# An antibody Fv on 7,8-dihydroneopterin aldolase: which swaps help?

## The surface under the binder

The patch the binder covers on 7,8-dihydroneopterin aldolase from Ferrovibrio, an enzyme of folate biosynthesis, is a mixed one. Helix and loop residues offer greasy spots, a few charges and a good deal of exposed backbone.

Target sequence: MTIHDRARAAWAEIPVPAITEASRPARRVFVRDLLLDALIGVYPEELTRAQKVLINMDLWVAETPGQPPRSYAEVVCYDNLVQRTKALLAEGHVGLVETLAERLAGLCLDDPRVLRTRVRVEKPDAIAEAAGVGVEIERRRG

Starting design, heavy then light chain: VH: EVQLVQSGPELKKPGASVKVSCKASGYNITNHLMNWVRQAPGQGLEWMGWILEKLGRRTYADDFKGRFVFSLDTSVSTAYLQISSLKAEDTAVYYCERIGLITNWGQGTLVTVSS VL: DIQVTQSPSSLSASVGDRVTITCITSTDIKDVLNWYQQKPGKVPKLLISGASSLQPGVPSRFSGSGSGTDFTLTISSLQPEDVATYYCLQTRGHPWTFGQGTKVEIK

The two are predicted to dock like this:
């Protein structure tokens, strides 16, 4: 699949305005394929050994139609989100990918402008036959 | 900066108890696995077990089940190894080791058991 | 229990020599093996995790290789400060098991 084909697939994944939170105008901000080291999992080999986690975060950010952002302060800062993600992983061991996904969703929703988030956390090295295994969650404000 | 500072040397008689402390600074002691390793004089490293409070788990190697107890006191950021009914063969240096993305070792505590 | 056999038990080499230390496990542990260095009178220090991943601040002359049951720590050019006892540790399964250690000395 080419970069062009992935972009087209990502467009097809944008929710139609009929979703409840999406009936408000929203911009999708994202962090795609963030690959980090984590102490995650409950098996003996996972307790002392960092493994790669592949993180995808999509944020649906409220906007006013016809009024583009006027300053950097009006946009969600994905650099800050990445740094906070790194800090979260540095805090210590995470038992389950579900737990990490929930905490990342919480980080995304800390900005009150974020209406909804979709978070995927994968262990790409956990099962040799799979490109990755993990969890994807979606959380909404309200 | 993460640091682990262990309690000083102990001289005990057989049958006594000892409590080795490992005071942690620079991180939340509940969030990381605390490993315990001992080294008898002139011998190699021996894995004793670990405690990971965040997951509510601890594990002991078979030889250390019973008389050896790992615990934490989060109010003073300190891990403990308690050894009851001390035997001469318990004479060793006892290390605490924090497992993280980077590991840290305490300086070791010599426990000497002699009659 | 997973047995870990480390060899040699000791070795003596000249500065600049290539040094190889081997650990063999009784069962397949994938790459779940760490290497530790303990200098005389000092606490142990993790050198390599996951058979081959060099820890921050460890000199590049250290390398690890292997998977399955056979593992090797290599020092490409031995230095005086590398005088130490080296241990491998398997953490594939409980109980975690150290090798017996390899004492490295300079001639």

Structures and outcomes alike are computed here, not measured, so every effect on binding is a model's prediction; whether any design really binds is unknown. H: and L: mark the binder's heavy and light chains, numbered sequentially along each chain.

In the starting model, the heavy chain reaches the target's Leu47 with H:Leu33 and H:Trp50, and the backbone around Glu91 and His93 with H:Asn31, H:His32 and H:Lys54. H:Leu55 rests on Gly95, H:Arg57 bonds to the backbone of Val42, and H:Ile99 and H:Leu101 cover Thr48, Ala38 and Leu39. The light chain works around Pro44, Glu45, Thr48 and Arg49. The template is always the best design so far.

## Round 1: L:R92F with L:G93D

Two neighbours in CDR-L3 change together. How does the pair compare with the template?

Result: L:R92F with L:G93D is predicted to diminish binding, so the template stays. L:Arg92 forms a salt bridge with the target's Glu45, while L:Gly93 only grazes Pro44. The model places neither new side chain reliably. Phe has no charge to offer Glu45, which may contribute, but the two swaps cannot be separated.

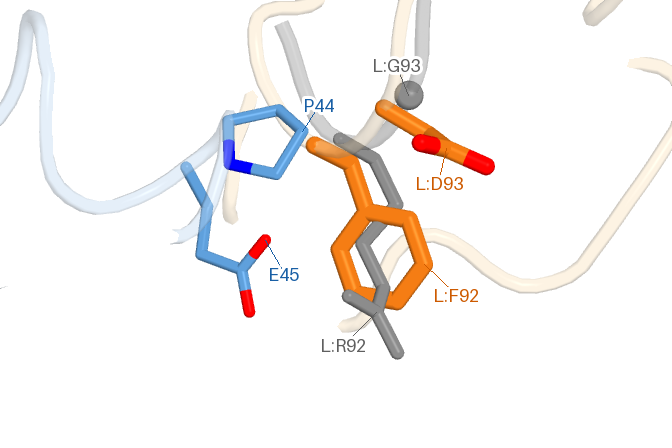
L:R92F and L:G93D laid onto the earlier design's pose, old side chains gray, new ones orange, and the target's Pro44 and Glu45 blue. In every panel, a dashed line is a polar contact in that particular model; the text follows the consensus of the predictions, so the two can differ.

## Round 2: H:L33Y

What happens when Leu becomes Tyr at position 33 of CDR-H1?

Result: H:L33Y is predicted to be severely damaging, and the template is unchanged. H:Leu33 sits against the target's Leu47, one greasy side chain on another. The Tyr has no trustworthy placement in the model. Its larger, more polar side chain is probably a poor match for this spot.

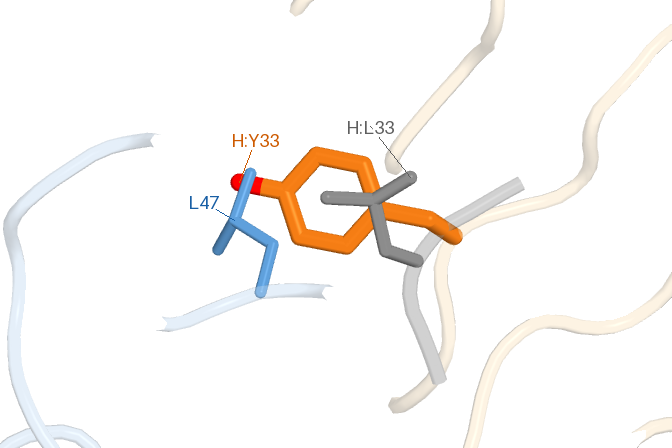
H:L33Y beside the target's Leu47.

## Round 3: H:L101Y

In CDR-H3, Leu gives way to Tyr at position 101. Is that a gain or a loss?

Result: H:L101Y outperforms the template in silico and becomes the new template. H:Leu101 touches only the target's Ala38 and Leu39. H:Tyr101 covers those two plus Asp37, Ala50 and Leu89, and its side chain hydrogen-bonds to the backbone of Leu39 and Leu89. A large aromatic ring with a polar hydroxyl likely suits this mixed surface. Elsewhere, H:Asn31, H:Lys54 and L:Thr91 gain packing, while H:His32 loses its contacts with Glu91.

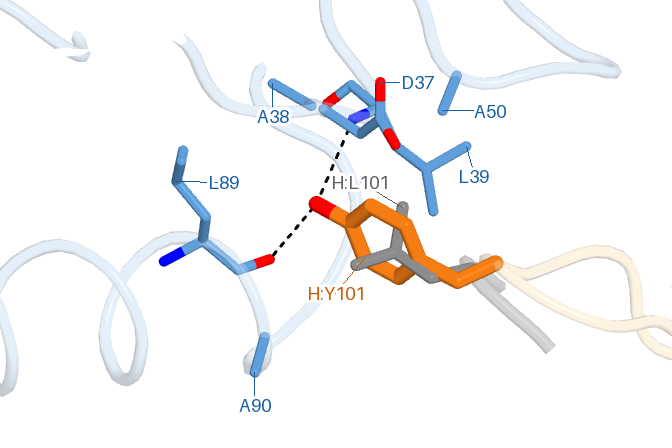
H:L101Y with the target's Asp37, Ala38, Leu39, Ala50, Leu89 and Ala90.

## Round 4: H:N31K

Asn 31 in CDR-H1 becomes Lys. Does the interface accept it?

Result: H:N31K is predicted to diminish binding greatly, and it is not kept. H:Asn31 bonds through its side chain to the backbone of the target's Glu91, lies against that residue, and pairs backbone to backbone with His93. The model cannot settle where Lys goes. Opposite charge near Glu91 evidently doesn't rescue it; Lys may simply be too long.

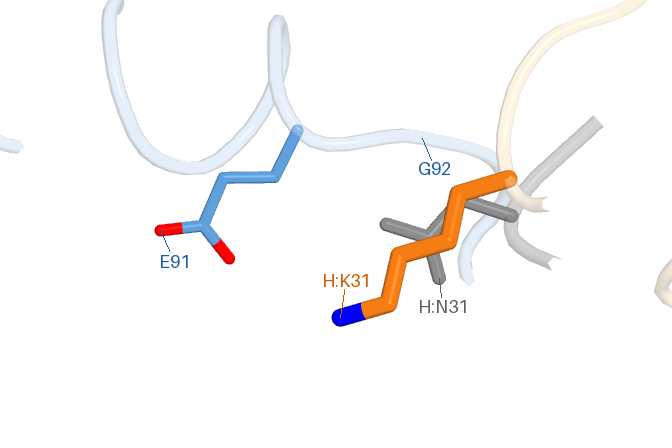
H:N31K near the target's Glu91 and Gly92.

## Round 5: H:L33G

Position 33 of CDR-H1 is tested again, now with Gly. What does removing the side chain do?

Result: H:L33G underperforms in silico, and the template holds. The contact between H:Leu33 and the target's Leu47 disappears, with nothing lasting in its place. Loss of greasy surface is the likely reason. H:Lys54 also stops packing on His93, although L:Val32 picks up contact with Arg49.

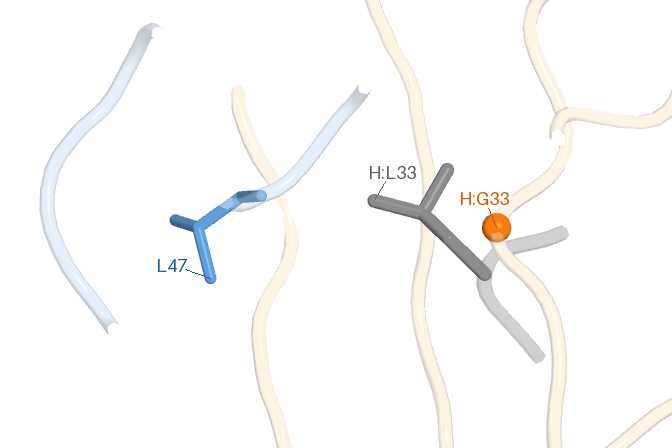
H:L33G beside the target's Leu47.

## Round 6: L:H94I

Can Ile stand in for His at position 94 of CDR-L3?

Result: L:H94I is predicted to be tolerated, scarcely different from the template, which remains in place. L:His94 rests on the target's Pro44, whereas L:Ile94 keeps no lasting contact. That one touch therefore seems to count for little in the prediction.

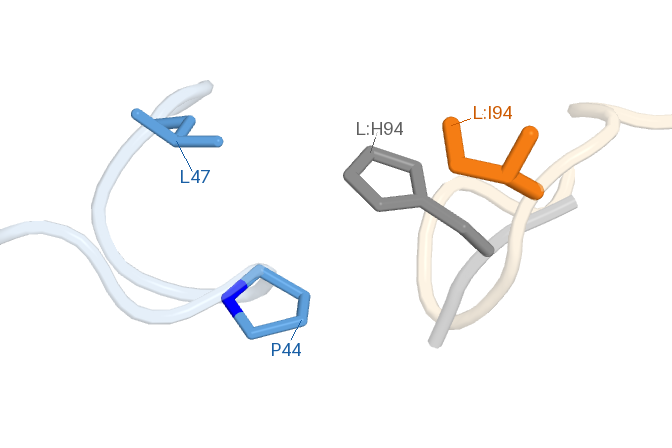
L:H94I with the target's Pro44 and Leu47.

## Round 7: L:R92T

Here L:Arg92 changes alone, to the small, uncharged Thr. How much does that matter?

Result: L:R92T is predicted to be neutral, near enough, so the template carries on. The salt bridge from L:Arg92 to the target's Glu45 is gone, and L:Thr92 merely brushes Pro44 and Glu45. The charge pair looks dispensable here, perhaps because it sits in a polar setting where its net benefit is small.

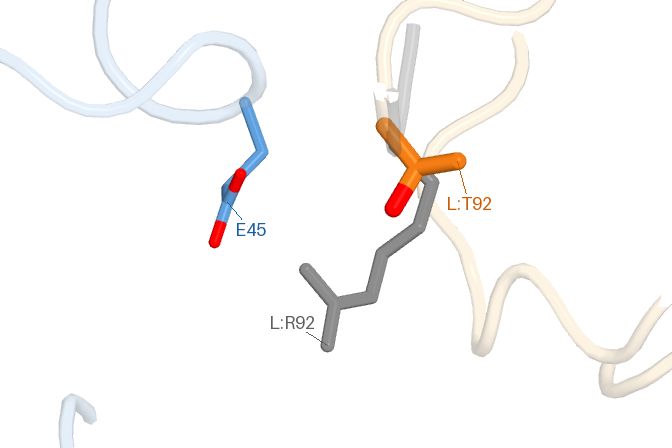
L:R92T near the target's Glu45.

## Round 8: H:Y101Q

Position 101 of CDR-H3 goes from Tyr to Gln. Is a polar side chain enough?

Result: H:Y101Q is predicted to be badly damaging, and H:Tyr101 stays in the template. Gln still bonds to the backbone of the target's Asp37 and packs on Asp37 and Leu39, but contact with Ala38, Ala50 and Leu89 is lost. L:Thr91 also loses its packing on Thr48. Gln probably lacks the broad aromatic face that Tyr spreads over this patch.

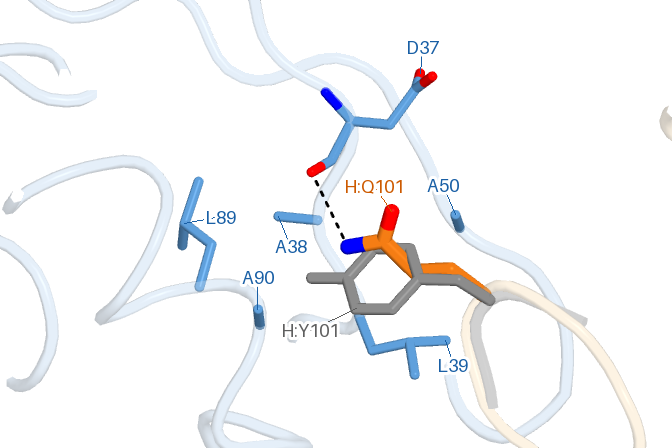
H:Y101Q with the target's Asp37, Ala38, Leu39, Ala50, Leu89 and Ala90.

## Round 9: H:N31R

Arg now replaces Asn at position 31 of CDR-H1. Does it fare differently from Lys?

Result: H:N31R underperforms in silico by a wide margin, as Lys does, and the template is kept. The bond from H:Asn31 to the backbone of the target's Glu91, its packing there and its backbone pairing with His93 can no longer be relied on, since the model gives Arg no dependable pose. Once more, a long charged chain appears not to suit a place held by a short neutral one.

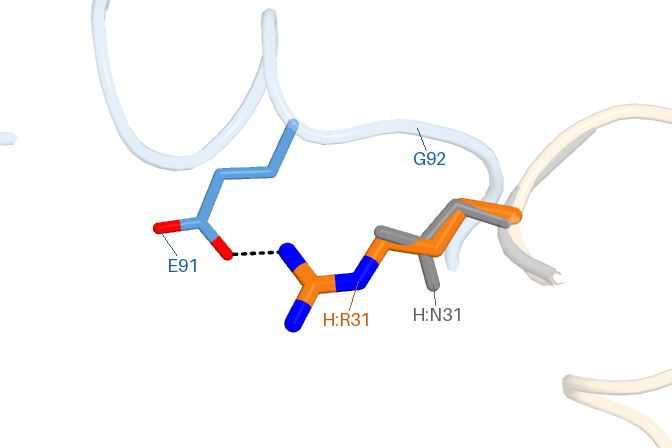
H:N31R near the target's Glu91 and Gly92.

## Round 10: H:L55P

In CDR-H2, Leu 55 becomes Pro. Can this loop take it?

Result: H:L55P is predicted to be highly damaging, so Leu remains. H:Leu55 packs on the target's Gly95; the position of Pro is uncertain in the model. Pro's rigidity may disturb the loop, though the contacts cannot confirm this.

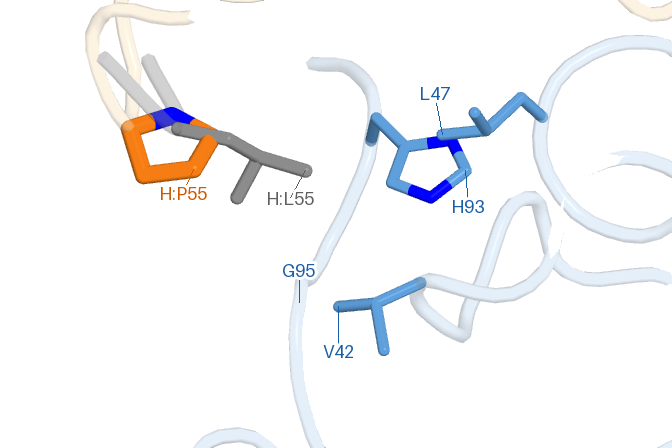
H:L55P laid onto the earlier design's pose, with the target's Val42, Leu47, His93 and Gly95.

## Round 11: H:L55Y with L:R92Y

Two Tyr residues arrive together, one in CDR-H2 and one in CDR-L3. What is their joint effect?

Result: H:L55Y with L:R92Y is predicted to diminish binding sharply, and neither is carried forward. H:Leu55 packs on the target's Gly95 and L:Arg92 pairs with Glu45, but neither Tyr is placed with confidence. Nothing here shows which swap does the harm.

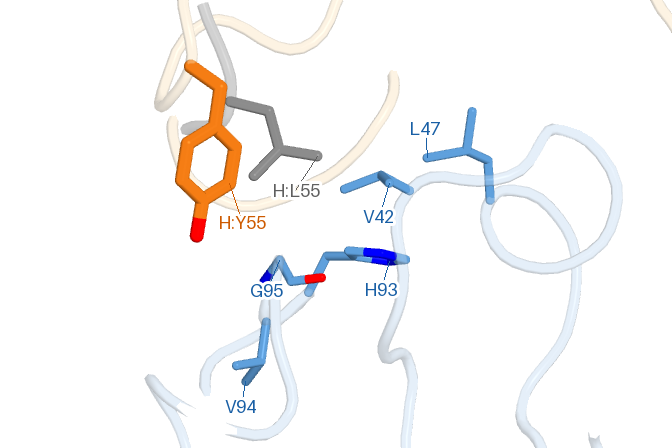
H:L55Y laid onto the earlier design's pose, with the target's Val42, Leu47, His93, Val94 and Gly95.

## Round 12: H:G100L

Gly 100 in CDR-H3, next to H:Tyr101, becomes Leu. Does added bulk help?

Result: H:G100L is predicted to be strongly damaging, and the template keeps its Gly. H:Gly100 has only a glancing contact with the target's Leu39, and the model finds no firm position for Leu. Lack of room for a side chain is a reasonable guess.

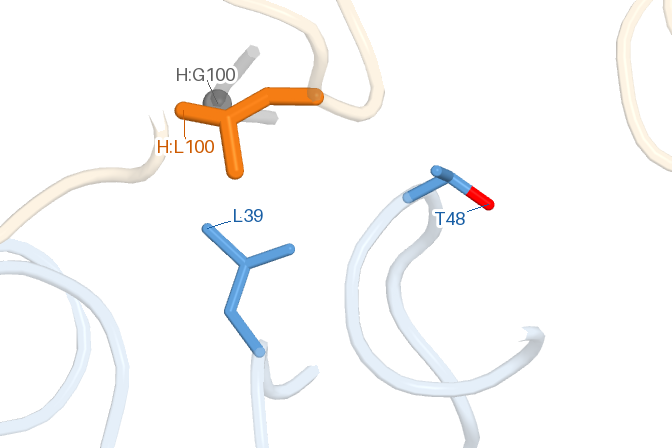
H:G100L laid onto the earlier design's pose, with the target's Leu39 and Thr48.

## Round 13: H:Y101K

What if H:Tyr101 becomes Lys, a long chain with a positive charge?

Result: H:Y101K is predicted to be damaging, and Tyr holds its place. Lys keeps packing only on the target's Asp37; contacts with Ala38, Leu39, Ala50 and Leu89 go, as do both backbone bonds. H:Lys54 also loses its packing on His93. Opposite charge beside Asp37 seems not to make up for the lost aromatic surface. Why Lys fares less badly than Gln, which keeps more contacts, is not explained.

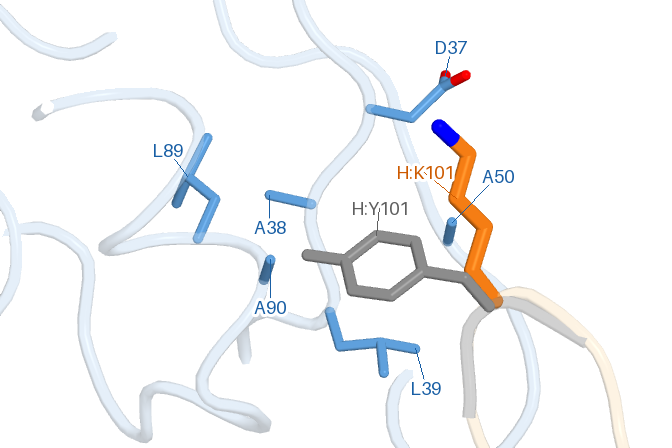
H:Y101K with the target's Asp37, Ala38, Leu39, Ala50, Leu89 and Ala90.

## Round 14: L:V32T with L:R92K

CDR-L1 and CDR-L3 each change once, Val to Thr and Arg to Lys. Do they improve the template together?

Result: L:V32T with L:R92K is predicted to be advantageous, and both enter the template. The contacts hardly move: position 32 still packs on the target's Glu45, and position 92 still makes a salt bridge with it. Thr's added polarity may suit a charged neighbour, but the contacts don't account for the gain, and the pair cannot be split.

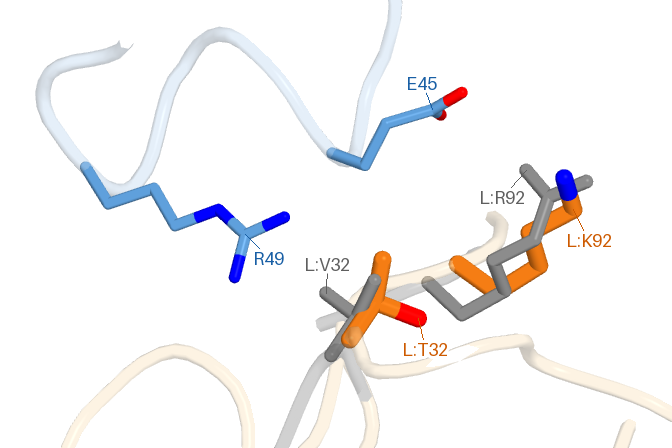
L:V32T and L:R92K near the target's Glu45 and Arg49.

## Round 15: H:L33M with H:L55R

Two heavy-chain Leu residues change at once, to Met in CDR-H1 and Arg in CDR-H2. How does the template compare?

Result: H:L33M with H:L55R underperforms in silico by a large margin, leaving the template as it was. H:Leu33 packs on the target's Leu47, and H:Leu55 lightly touches Val42, His93 and Gly95. Neither replacement has a pose worth trusting, and the blame cannot be assigned to one of them.

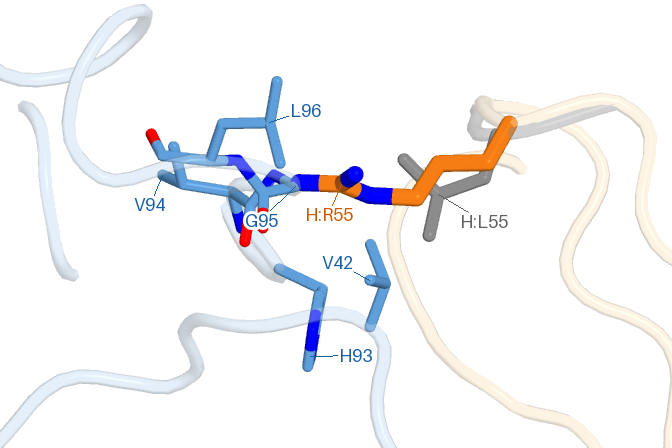
H:L55R laid onto the earlier design's pose, with the target's Val42, His93, Val94, Gly95 and Leu96.

## Round 16: L:W96Y

In CDR-L3, Trp 96 becomes Tyr. Does the smaller aromatic do better or worse?

Result: L:W96Y is predicted to boost binding and joins the template. L:Trp96 packs on the target's Pro44, Leu47 and Thr48. L:Tyr96 gives up Leu47, keeps the other two, and adds a side-chain hydrogen bond to the backbone of Pro44. That polar contact plausibly outweighs the lost packing. H:His32 regains its bond to the backbone of Glu91, while L:Thr91 loses its contacts with Thr48.

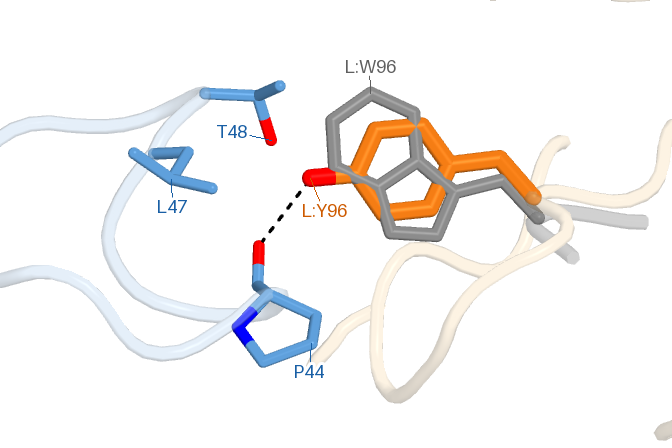
L:W96Y with the target's Pro44, Leu47 and Thr48.

## The final design

The best design overall carries H:L101Y, L:V32T, L:R92K and L:W96Y, and is predicted to bind far better than the start.

Final design, heavy then light chain: VH: EVQLVQSGPELKKPGASVKVSCKASGYNITNHLMNWVRQAPGQGLEWMGWILEKLGRRTYADDFKGRFVFSLDTSVSTAYLQISSLKAEDTAVYYCERIGYITNWGQGTLVTVSS VL: DIQVTQSPSSLSASVGDRVTITCITSTDIKDTLNWYQQKPGKVPKLLISGASSLQPGVPSRFSGSGSGTDFTLTISSLQPEDVATYYCLQTKGHPYTFGQGTKVEIK

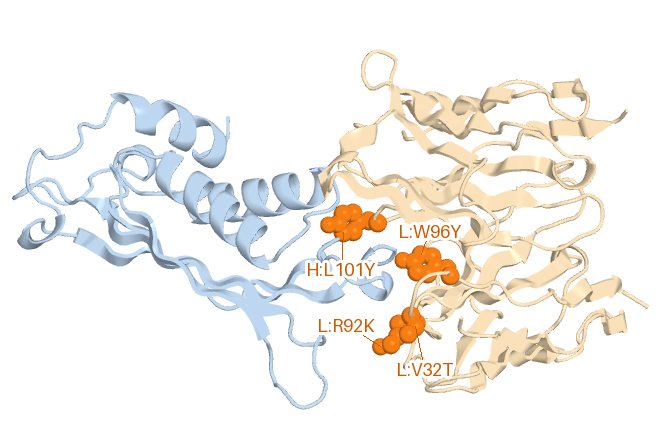
The whole final complex, target pale blue and binder pale orange, with side chains that differ from the start as orange spheres.

## What this target wants from a binder

The predictions favor a broad aromatic with a polar tip at H:101, where Tyr covers Asp37 to Leu39, Ala50 and Leu89; Leu, Gln and Lys all do worse. At H:31 they favor short, neutral Asn by the backbone of Glu91 and His93, and warn against Lys and Arg. At H:33 a greasy Leu against Leu47 is preferred: Tyr and Gly each cost binding alone, while Met is tested only alongside another swap.

H:Gly100 is best left bare, judging by Leu, the one replacement tried. H:Leu55 is best kept too: Pro is harmful alone, though Tyr and Arg are tested only in company.

On the light chain, Tyr at L:96 is favored over Trp beside Pro44 and Thr48. L:92 is more forgiving: Thr matches Arg despite losing the salt bridge to Glu45, and Lys appears in a winning pair with L:Thr32, whose separate shares are unknown. L:94 accepts His or Ile about equally. In short, the predictions favor keeping the heavy chain's snug contacts and seeking gains through Tyr side chains that combine packing with bonds to the target's backbone.